User: A phenylalanine juts from a helix in the middle of this site. The target is a MerR family DNA-binding transcriptional regulator from Bacillota, possibly just one domain, and the binder is a nanobody.

Target: MEIRKTKEEIFIVLYKVKEIADMAGVSVRTLHHYDKIGLLKPNEVNESGYRFYTLESLEKLQQILFFKELDFNLHEIKEMIEKSDFDRKEALKDQKKLLEKN

Starting nanobody: QVQLQESGGGLVQAGGSLRLSCAASGTIFSTNIAGWYRQAPGKEREFVAAILPYGGTVYADSVKGRFTISRDNAKNTVYLQMNSLKPEDTAVYYCAVWALDRRLPPFVDYWGQGTQVTVSS

Predicted structure:
């Protein structure tokens, strides 16, 4: 687990691929495969090639595994994850607007 | 320790309506995938509906247009409104949560005890 300061001076927690795999009950190979096919990409890859993930990545992985258990195909899962990410971003925008009015 | 308590099942005539509720403790529905499964006698448990953290919903084809899943975050409760009920909807209905526990190993599925829904013809 690593903590980093973003451009916006916000601290975020970063997880290595094995940490996320252990938390989600999947193999590192599964996460490499999801990266390769574009289903779940790491937040960043350092100069040594190590993949790093966020808590948002873990939330997406939970949704991917849920849809996989329901036998959705890869295309359907990708579309549902993209829609879920859009909905999350819209909800956060609305919350930000509410806080700025105060 | 996640606990899920279903309520609202019962006997109803075909064409009628029921509303199932699932109250949770030990987890927060608003940050997890929550949903409903059902199991009829002699059949495997099947997916019914789910609600995603930010309000997206997913339904089995057999219930689309008749059932509605919703969430009340203030009460930490998930609902399944079942309209236009058919005898084929007769089953035990289970509340389920896919909870993310950042302090423990992998995703943990939690299930309620189930509530019987019987639709007479």
């Amino acid at each position: 687990m690593e903590i980093r300061k973003t451009k916006e001076e916000i601290f975020i927690v970063l997880y290595k691929v094995k940490e996320i795999a252990d938390m989600a009950g999947v193999s590192v190979r599964t996460l490499h495969h999801y990266d390769k096919i574009g289903l779940l990409k790491p937040n960043e890859v350092n100069e040594s090639g190590y993949r790093f993930y966020t808590l948002e990545s873990l939330e997406k992985l939970q949704q991917i595994l849920f849809f996989k258990e329901l036998d959705f195909n890869l295309h359907e899962i990708k579309e549902m994850i993209e829609k879920s990410d859009f909905d999350r971003k819209e909800a956060l925008k609305d919350q930000k607007k509410l806080l700025e009015k105060n | 320790q996640v606990q899920l308590q279903e309520s609202g099942g019962g006997l109803v005539q075909a064409g009628g309506s029921l509303r199932l509720s699932c109250a949770a403790s030990g987890t927060i529905f608003s940050t997890n995938i929550a949903g409903w499964y059902r199991q009829a006698p002699g059949k495997e448990r099947e997916f019914v509906a789910a609600i995603l953290p930010y309000g997206g919903t997913v339904y089995a084809d057999s219930v689309k247009g008749r059932f509605t899943i919703s969430r009340d975050n203030a009460k930490n409760t998930v609902y399944l409104q079942m309209n236009s009920l058919k005898p084929e909807d007769t089953a035990v209905y289970y509340c389920a949560v896919w909870a993310l526990d950042r302090r423990l190993p992998p995703f943990v599925d939690y299930w309620g005890q189930g509530t019987q829904v019987t639709v007479s013809s």

How do they meet?

Advisor: All structures and binding outcomes here are computed, and no experiment backs them. Numbering runs sequentially along each chain, without an antibody scheme.

That phenylalanine is the target's F66, contacted by the nanobody's I33, A50 and W98. Nearby, the framework and CDR2 cover target F67, L70 and F72, while CDR3 lies over target M23, A24, L55 and L58. Each mutant is built on the running best and compared with it, beginning with the starting nanobody.

User: Any binding penalty from P53D+P105A?

Advisor: Yes, a large predicted penalty. P53 in CDR2 only grazes target Q63, and P105 in CDR3 grazes D22 and M23. The mutant has no reliable pose, which such faint contacts don't explain. Prolines restrict the backbone, so loop shape may be involved.

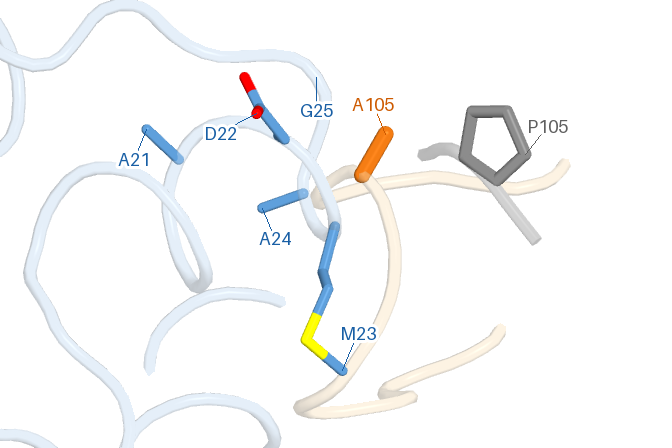
P105A near target D22 and M23, with the mutant laid onto the earlier pose; the old side chain is gray, the new one orange and target residues blue. Each close-up shows one of several predicted models, with close polar atoms joined by dashes; only those that persist from model to model count as bonds in the text.

User: I33M+L52T: good idea or bad idea for binding?

Advisor: Bad idea; predicted binding drops sharply. I33 in CDR1 rests against target Q62, Q63 and F66, and L52 in CDR2 against F67. Methionine is more flexible than isoleucine, and threonine is smaller and more polar than leucine. Either could account for the mutant's uncertain placement.

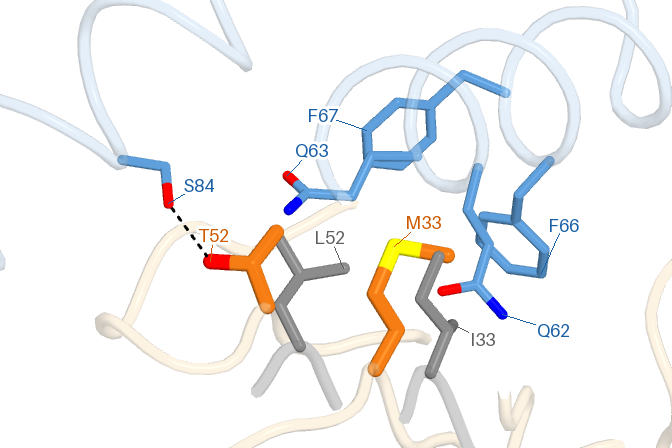
I33M+L52T with target Q62, Q63, F66 and F67.

User: Does I33T alone compromise recognition of the target?

Advisor: Yes, predicted recognition is badly compromised, and no dependable pose remains. Threonine keeps isoleucine's branching but is shorter and carries a hydroxyl. That suggests the spot beside target F66 needs nonpolar bulk.

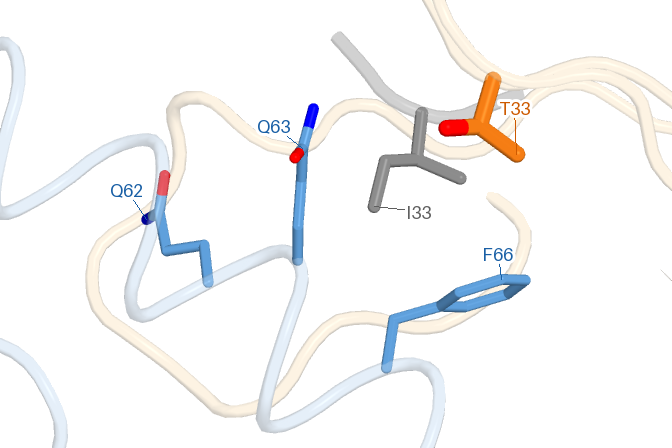
I33T beside target Q62, Q63 and F66.

User: For I33Y+L100Y, which way does binding move?

Advisor: Steeply downward in the prediction. Tyrosines replace I33, against target F66, and CDR3's L100, against target L58. The rings may crowd the interface, but with two substitutions and no trustworthy pose, neither can be singled out.

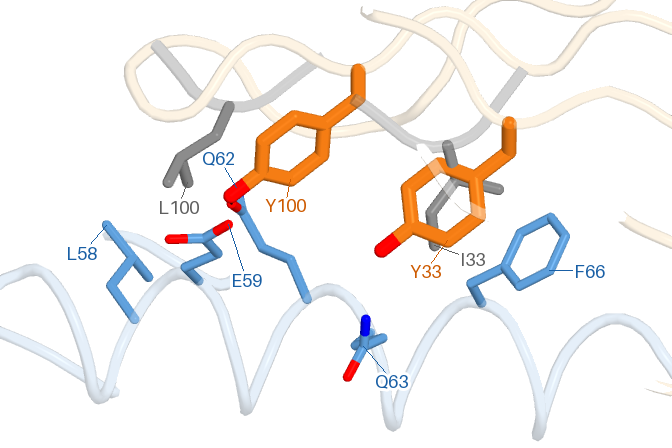
I33Y+L100Y with target L58, Q62, Q63 and F66.

User: Say what I33H+R102V does to the interaction.

Advisor: It is predicted to loosen it greatly, leaving no settled pose. R102 in CDR3 lies along target M23 and L55 and forms a salt bridge with E59. Valine has neither that reach nor that charge, while histidine brings a polar ring to the F66 contact. Both could contribute.

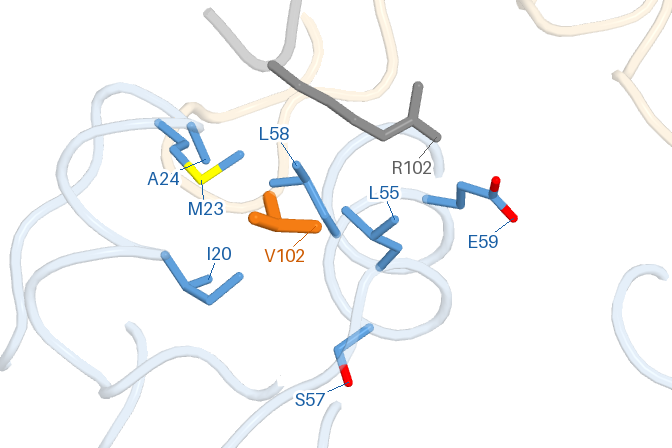
R102V near target M23, L55 and E59, with the mutant laid onto the earlier pose.

User: Should Y54H+F107W bind worse than the running best?

Advisor: Yes, it is expected to be far worse, and its placement is unresolved. Y54 in CDR2 leans on target D87, R88 and A91. F107 in CDR3 nestles among A24, L58, L61, Q62 and L65. Histidine may cover too little, or tryptophan may need too much room.

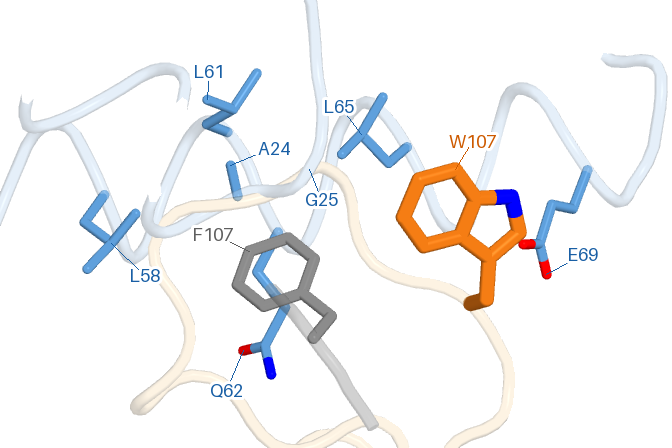
F107W among target A24, L58, Q62 and L65, with the mutant laid onto the earlier pose.

User: Is there a binding cost to I33H+F107Y?

Advisor: Yes, a heavy computed cost, again without a reliable pose. Both substitutions add polarity, one against target F66 and the other among L58, L61 and L65. Burying polar groups is often costly, though their separate effects are unknown here.

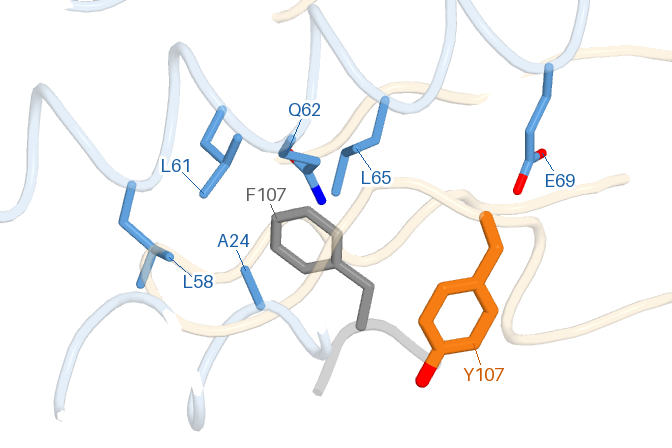
F107Y near target L58, L61 and L65, with the mutant laid onto the earlier pose.

User: Is L100W+P106L a good or a bad idea?

Advisor: Neither, really. Predicted binding holds steady. W100 keeps the leucine's contact with target L58 and also reaches M23 and L55. Where P106 brushes M23, A24 and G25, L106 rests on M23 and makes a backbone-to-backbone hydrogen bond with it. The nanobody's W98 adds packing against Q62 and L65. This part of CDR3 apparently accepts bulk, but the extra contacts bring no clear gain, so the starting nanobody stays the running best.

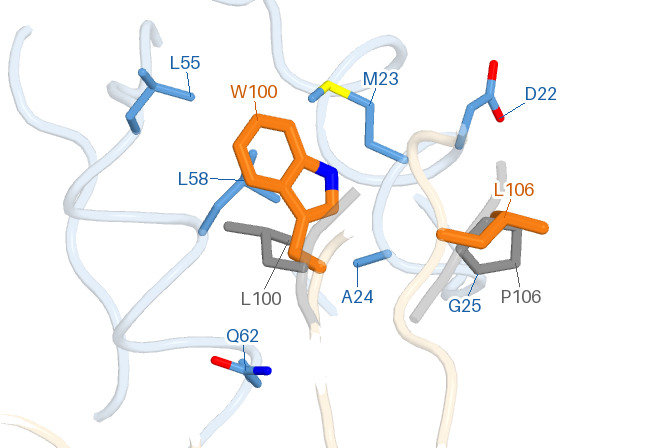
L100W+P106L with target M23, L55 and L58.

User: Does recognition suffer with A50E+F107Y?

Advisor: Yes, severely in the prediction, with no convincing pose. The small A50 in CDR2 sits directly against target F66, where a larger, charged glutamate is plausibly a poor fit. F107Y also adds a hydroxyl among target leucines, so the blame can't be assigned.

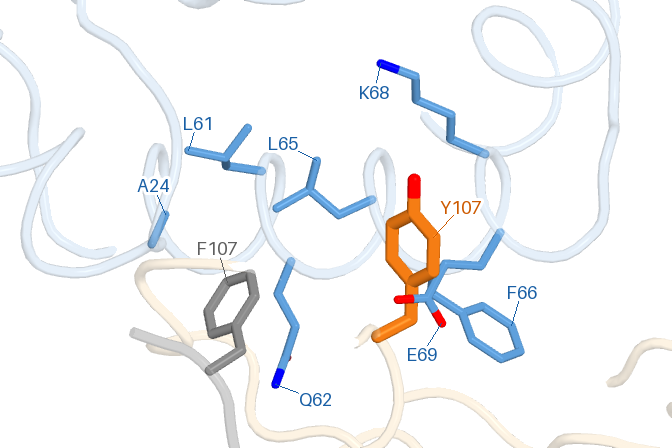
F107Y near target L61, Q62 and L65, with the mutant laid onto the earlier pose.

User: What direction does binding take with I33N?

Advisor: Downward: predicted binding plainly deteriorates, though less than with I33T, and the pose is uncertain. An amide replaces the hydrocarbon against target Q62, Q63 and F66. The glutamines could offer hydrogen bonds, yet both results point to nonpolar packing as this position's job.

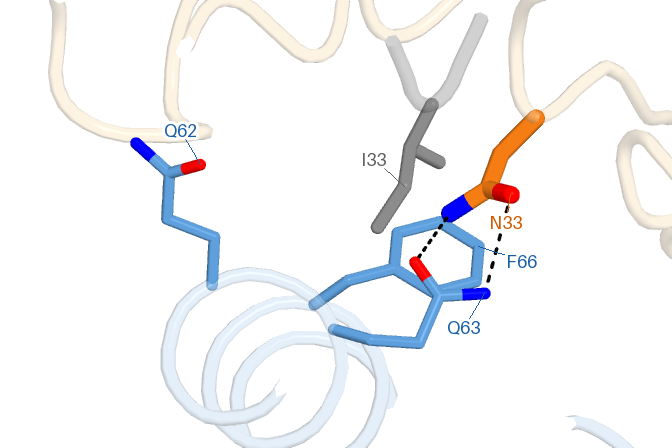
I33N beside target Q62, Q63 and F66.

User: What does T31S+W98F do to the interaction?

Advisor: It tightens the predicted interaction greatly. Position 31 in CDR1 makes no lasting target contact with either side chain. In CDR3, F98 keeps the tryptophan's packing on F66 and its backbone hydrogen bond to Q62. The nanobody's A99 gains a backbone hydrogen bond to Q62 too, and L104 and P106 settle onto M23. A smaller ring may let the loop seat better, although neither substitution is tested alone. Both carry forward in the new running best.

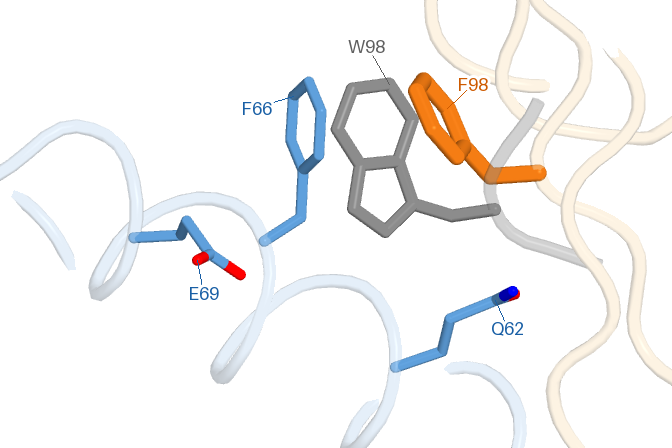
W98F with target Q62, F66 and E69.

User: Would you expect Y54R to fall below that running best?

Advisor: Yes, far below in predicted binding, with no firm pose. The tyrosine lies against target D87, R88 and A91. Arginine could in principle pair with D87, but it gives up the aromatic ring and brings positive charge near R88, either of which may explain the loss.

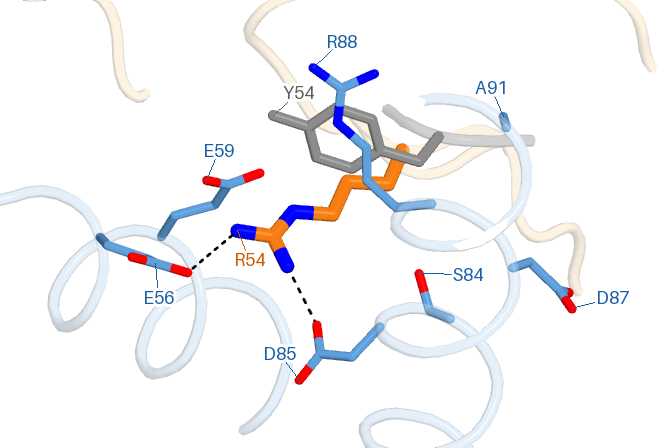
Y54R near target D87, R88 and A91.

User: Does P53E+Y54F carry a penalty?

Advisor: Yes, a clear one in the prediction. E53 loses the proline's light touch on target Q63, and F54 holds R88 but not D87 or A91. The pose shifts: the nanobody's I33 and A50 pick up F67, and F47 picks up F72, while the I33–Q62 and A50–F66 contacts and F98's hydrogen bond to Q62 disappear. The tyrosine hydroxyl may help position CDR2, but the change at 53 could also be responsible.

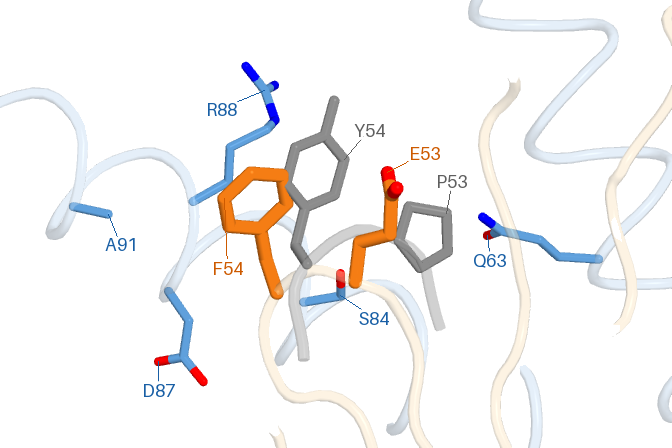
P53E+Y54F with target Q63, D87, R88 and A91.

User: P106R: good or bad for binding?

Advisor: Good; predicted affinity rises. The proline's contact with target M23 goes, and arginine finds no steady partner. Instead, the nanobody's P105 now lies against Y15 and L55, and R102 recovers the salt bridge to E59 seen at the start. The I33–Q62, L104–M23 and F107–L65 contacts are lost. The benefit seems indirect, perhaps through a rearranged CDR3. P106R joins the running best.

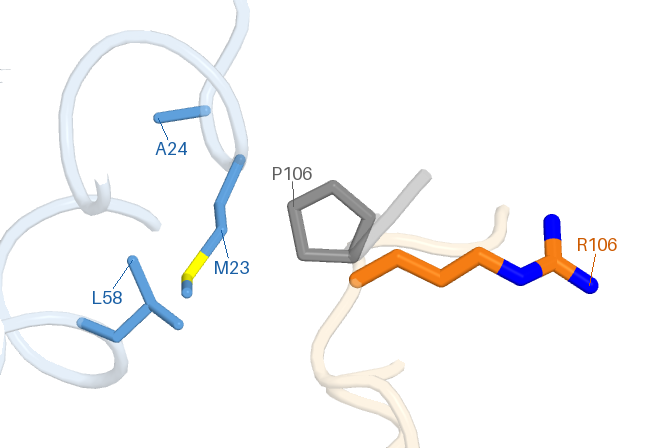
P106R near target M23, A24 and L58.

User: Is recognition compromised by L100F+F107Y?

Advisor: Yes, predicted recognition weakens. F100 keeps target L58 and adds E59. Y107 leaves the phenylalanine's contacts with A24 and L58 to lie along E59, Q62 and Q63, hydrogen bonding to E59 and Q63 and, through its backbone, to Q62. The nanobody's V58 gains M80, but the I33–Q63 and A50–F66 contacts and F98's hydrogen bond to Q62 vanish. The new polar contacts apparently don't repay the disruption, whichever substitution causes it.

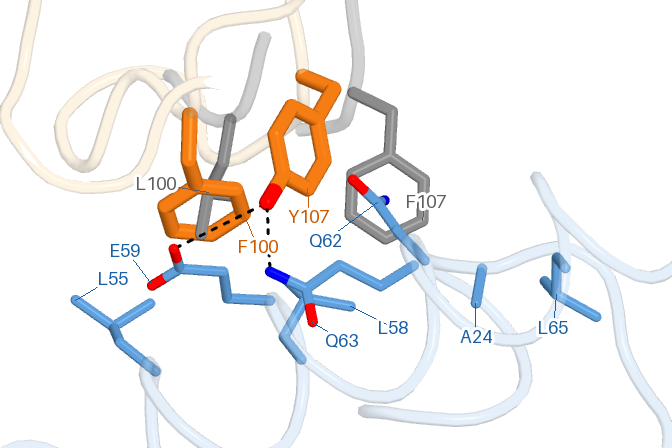
L100F+F107Y with target A24, L58, E59, Q62 and Q63.

User: Which way does P105M move binding?

Advisor: Downward, according to the prediction. P105 sits against target Y15, L55 and L58, whereas methionine touches M23 instead. The nanobody's R102 loses both L55 and its salt bridge to E59, although the I33–Q62 and F107–L65 contacts return. The rigid proline probably both fits this patch and steadies the loop carrying R102.

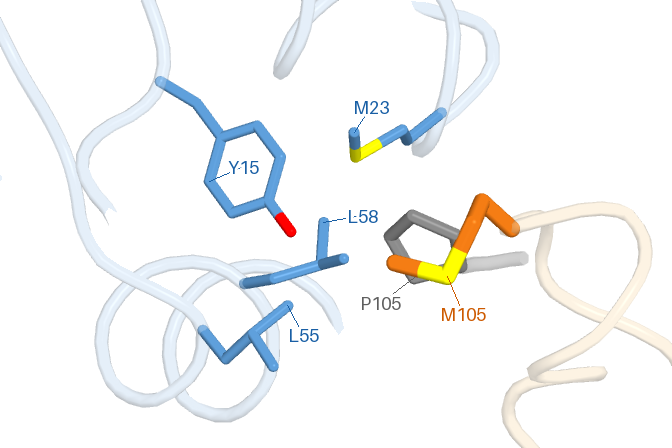
P105M with target Y15, M23, L55 and L58.

User: How does P53T affect the interaction?

Advisor: Nothing notable happens; the modelled interaction holds. Proline only skims target Q63, and threonine makes no lasting contact. Proline therefore seems dispensable here, though that doesn't show that the acidic replacements are harmless. The running best keeps P53.

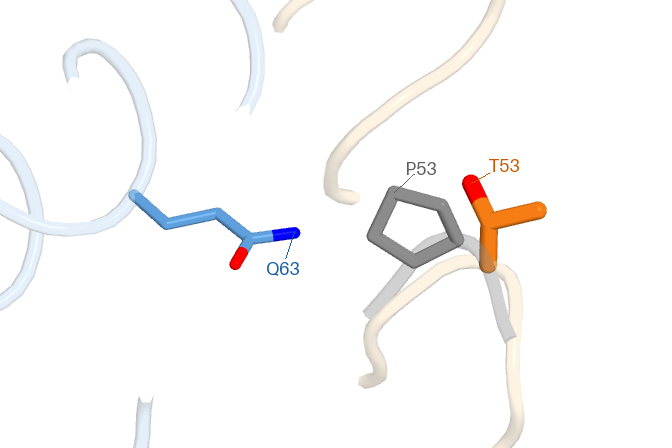
P53T near target Q63.

User: Should R102K bind worse than the running best?

Advisor: No, it is predicted to bind about the same. Lysine preserves both the packing against target L55 and the salt bridge with E59, suggesting that a long, positively charged side chain suffices. The running best keeps R102.

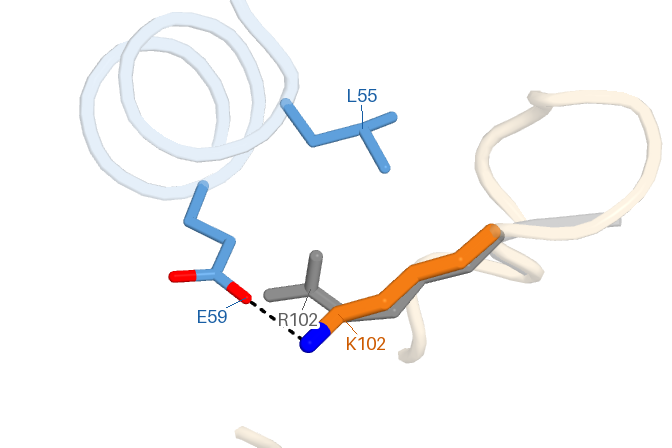
R102K with target L55 and E59.

User: Which design comes out best overall, and what does this target want?

Advisor: The best carries T31S+W98F+P106R. It is predicted to bind far better than the starting nanobody, with a confidently modelled interface.

Final nanobody: QVQLQESGGGLVQAGGSLRLSCAASGTIFSSNIAGWYRQAPGKEREFVAAILPYGGTVYADSVKGRFTISRDNAKNTVYLQMNSLKPEDTAVYYCAVFALDRRLPRFVDYWGQGTQVTVSS

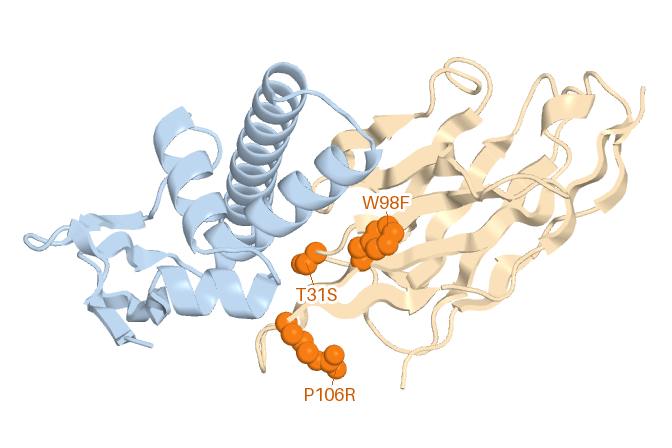
The whole final complex, with the target pale blue, the nanobody pale orange and side chains that differ from the start as orange spheres.

The predictions favor nonpolar cover for target F66, supplied by the nanobody's I33, F47, A50 and F98, with L52 and V58 extending it over F67. The backbone at 98 and 99 hydrogen bonds to target Q62, and Y54 rests against D87, R88 and A91. In CDR3, they favor L100 and F107 against target L58, proline at 105 against Y15 and L55, and arginine or lysine at 102 to pair with E59. Arginine beats proline at 106, apparently through its effect on the loop.

They argue against small polar side chains at 33, arginine at 54 and methionine at 105. Glutamate at 50 and tyrosine or tryptophan at 107 also look unfavorable, though only alongside other substitutions. Extra contacts alone don't ensure better predicted binding, so the favored designs preserve the packing on F66 and the hydrogen bonds to Q62.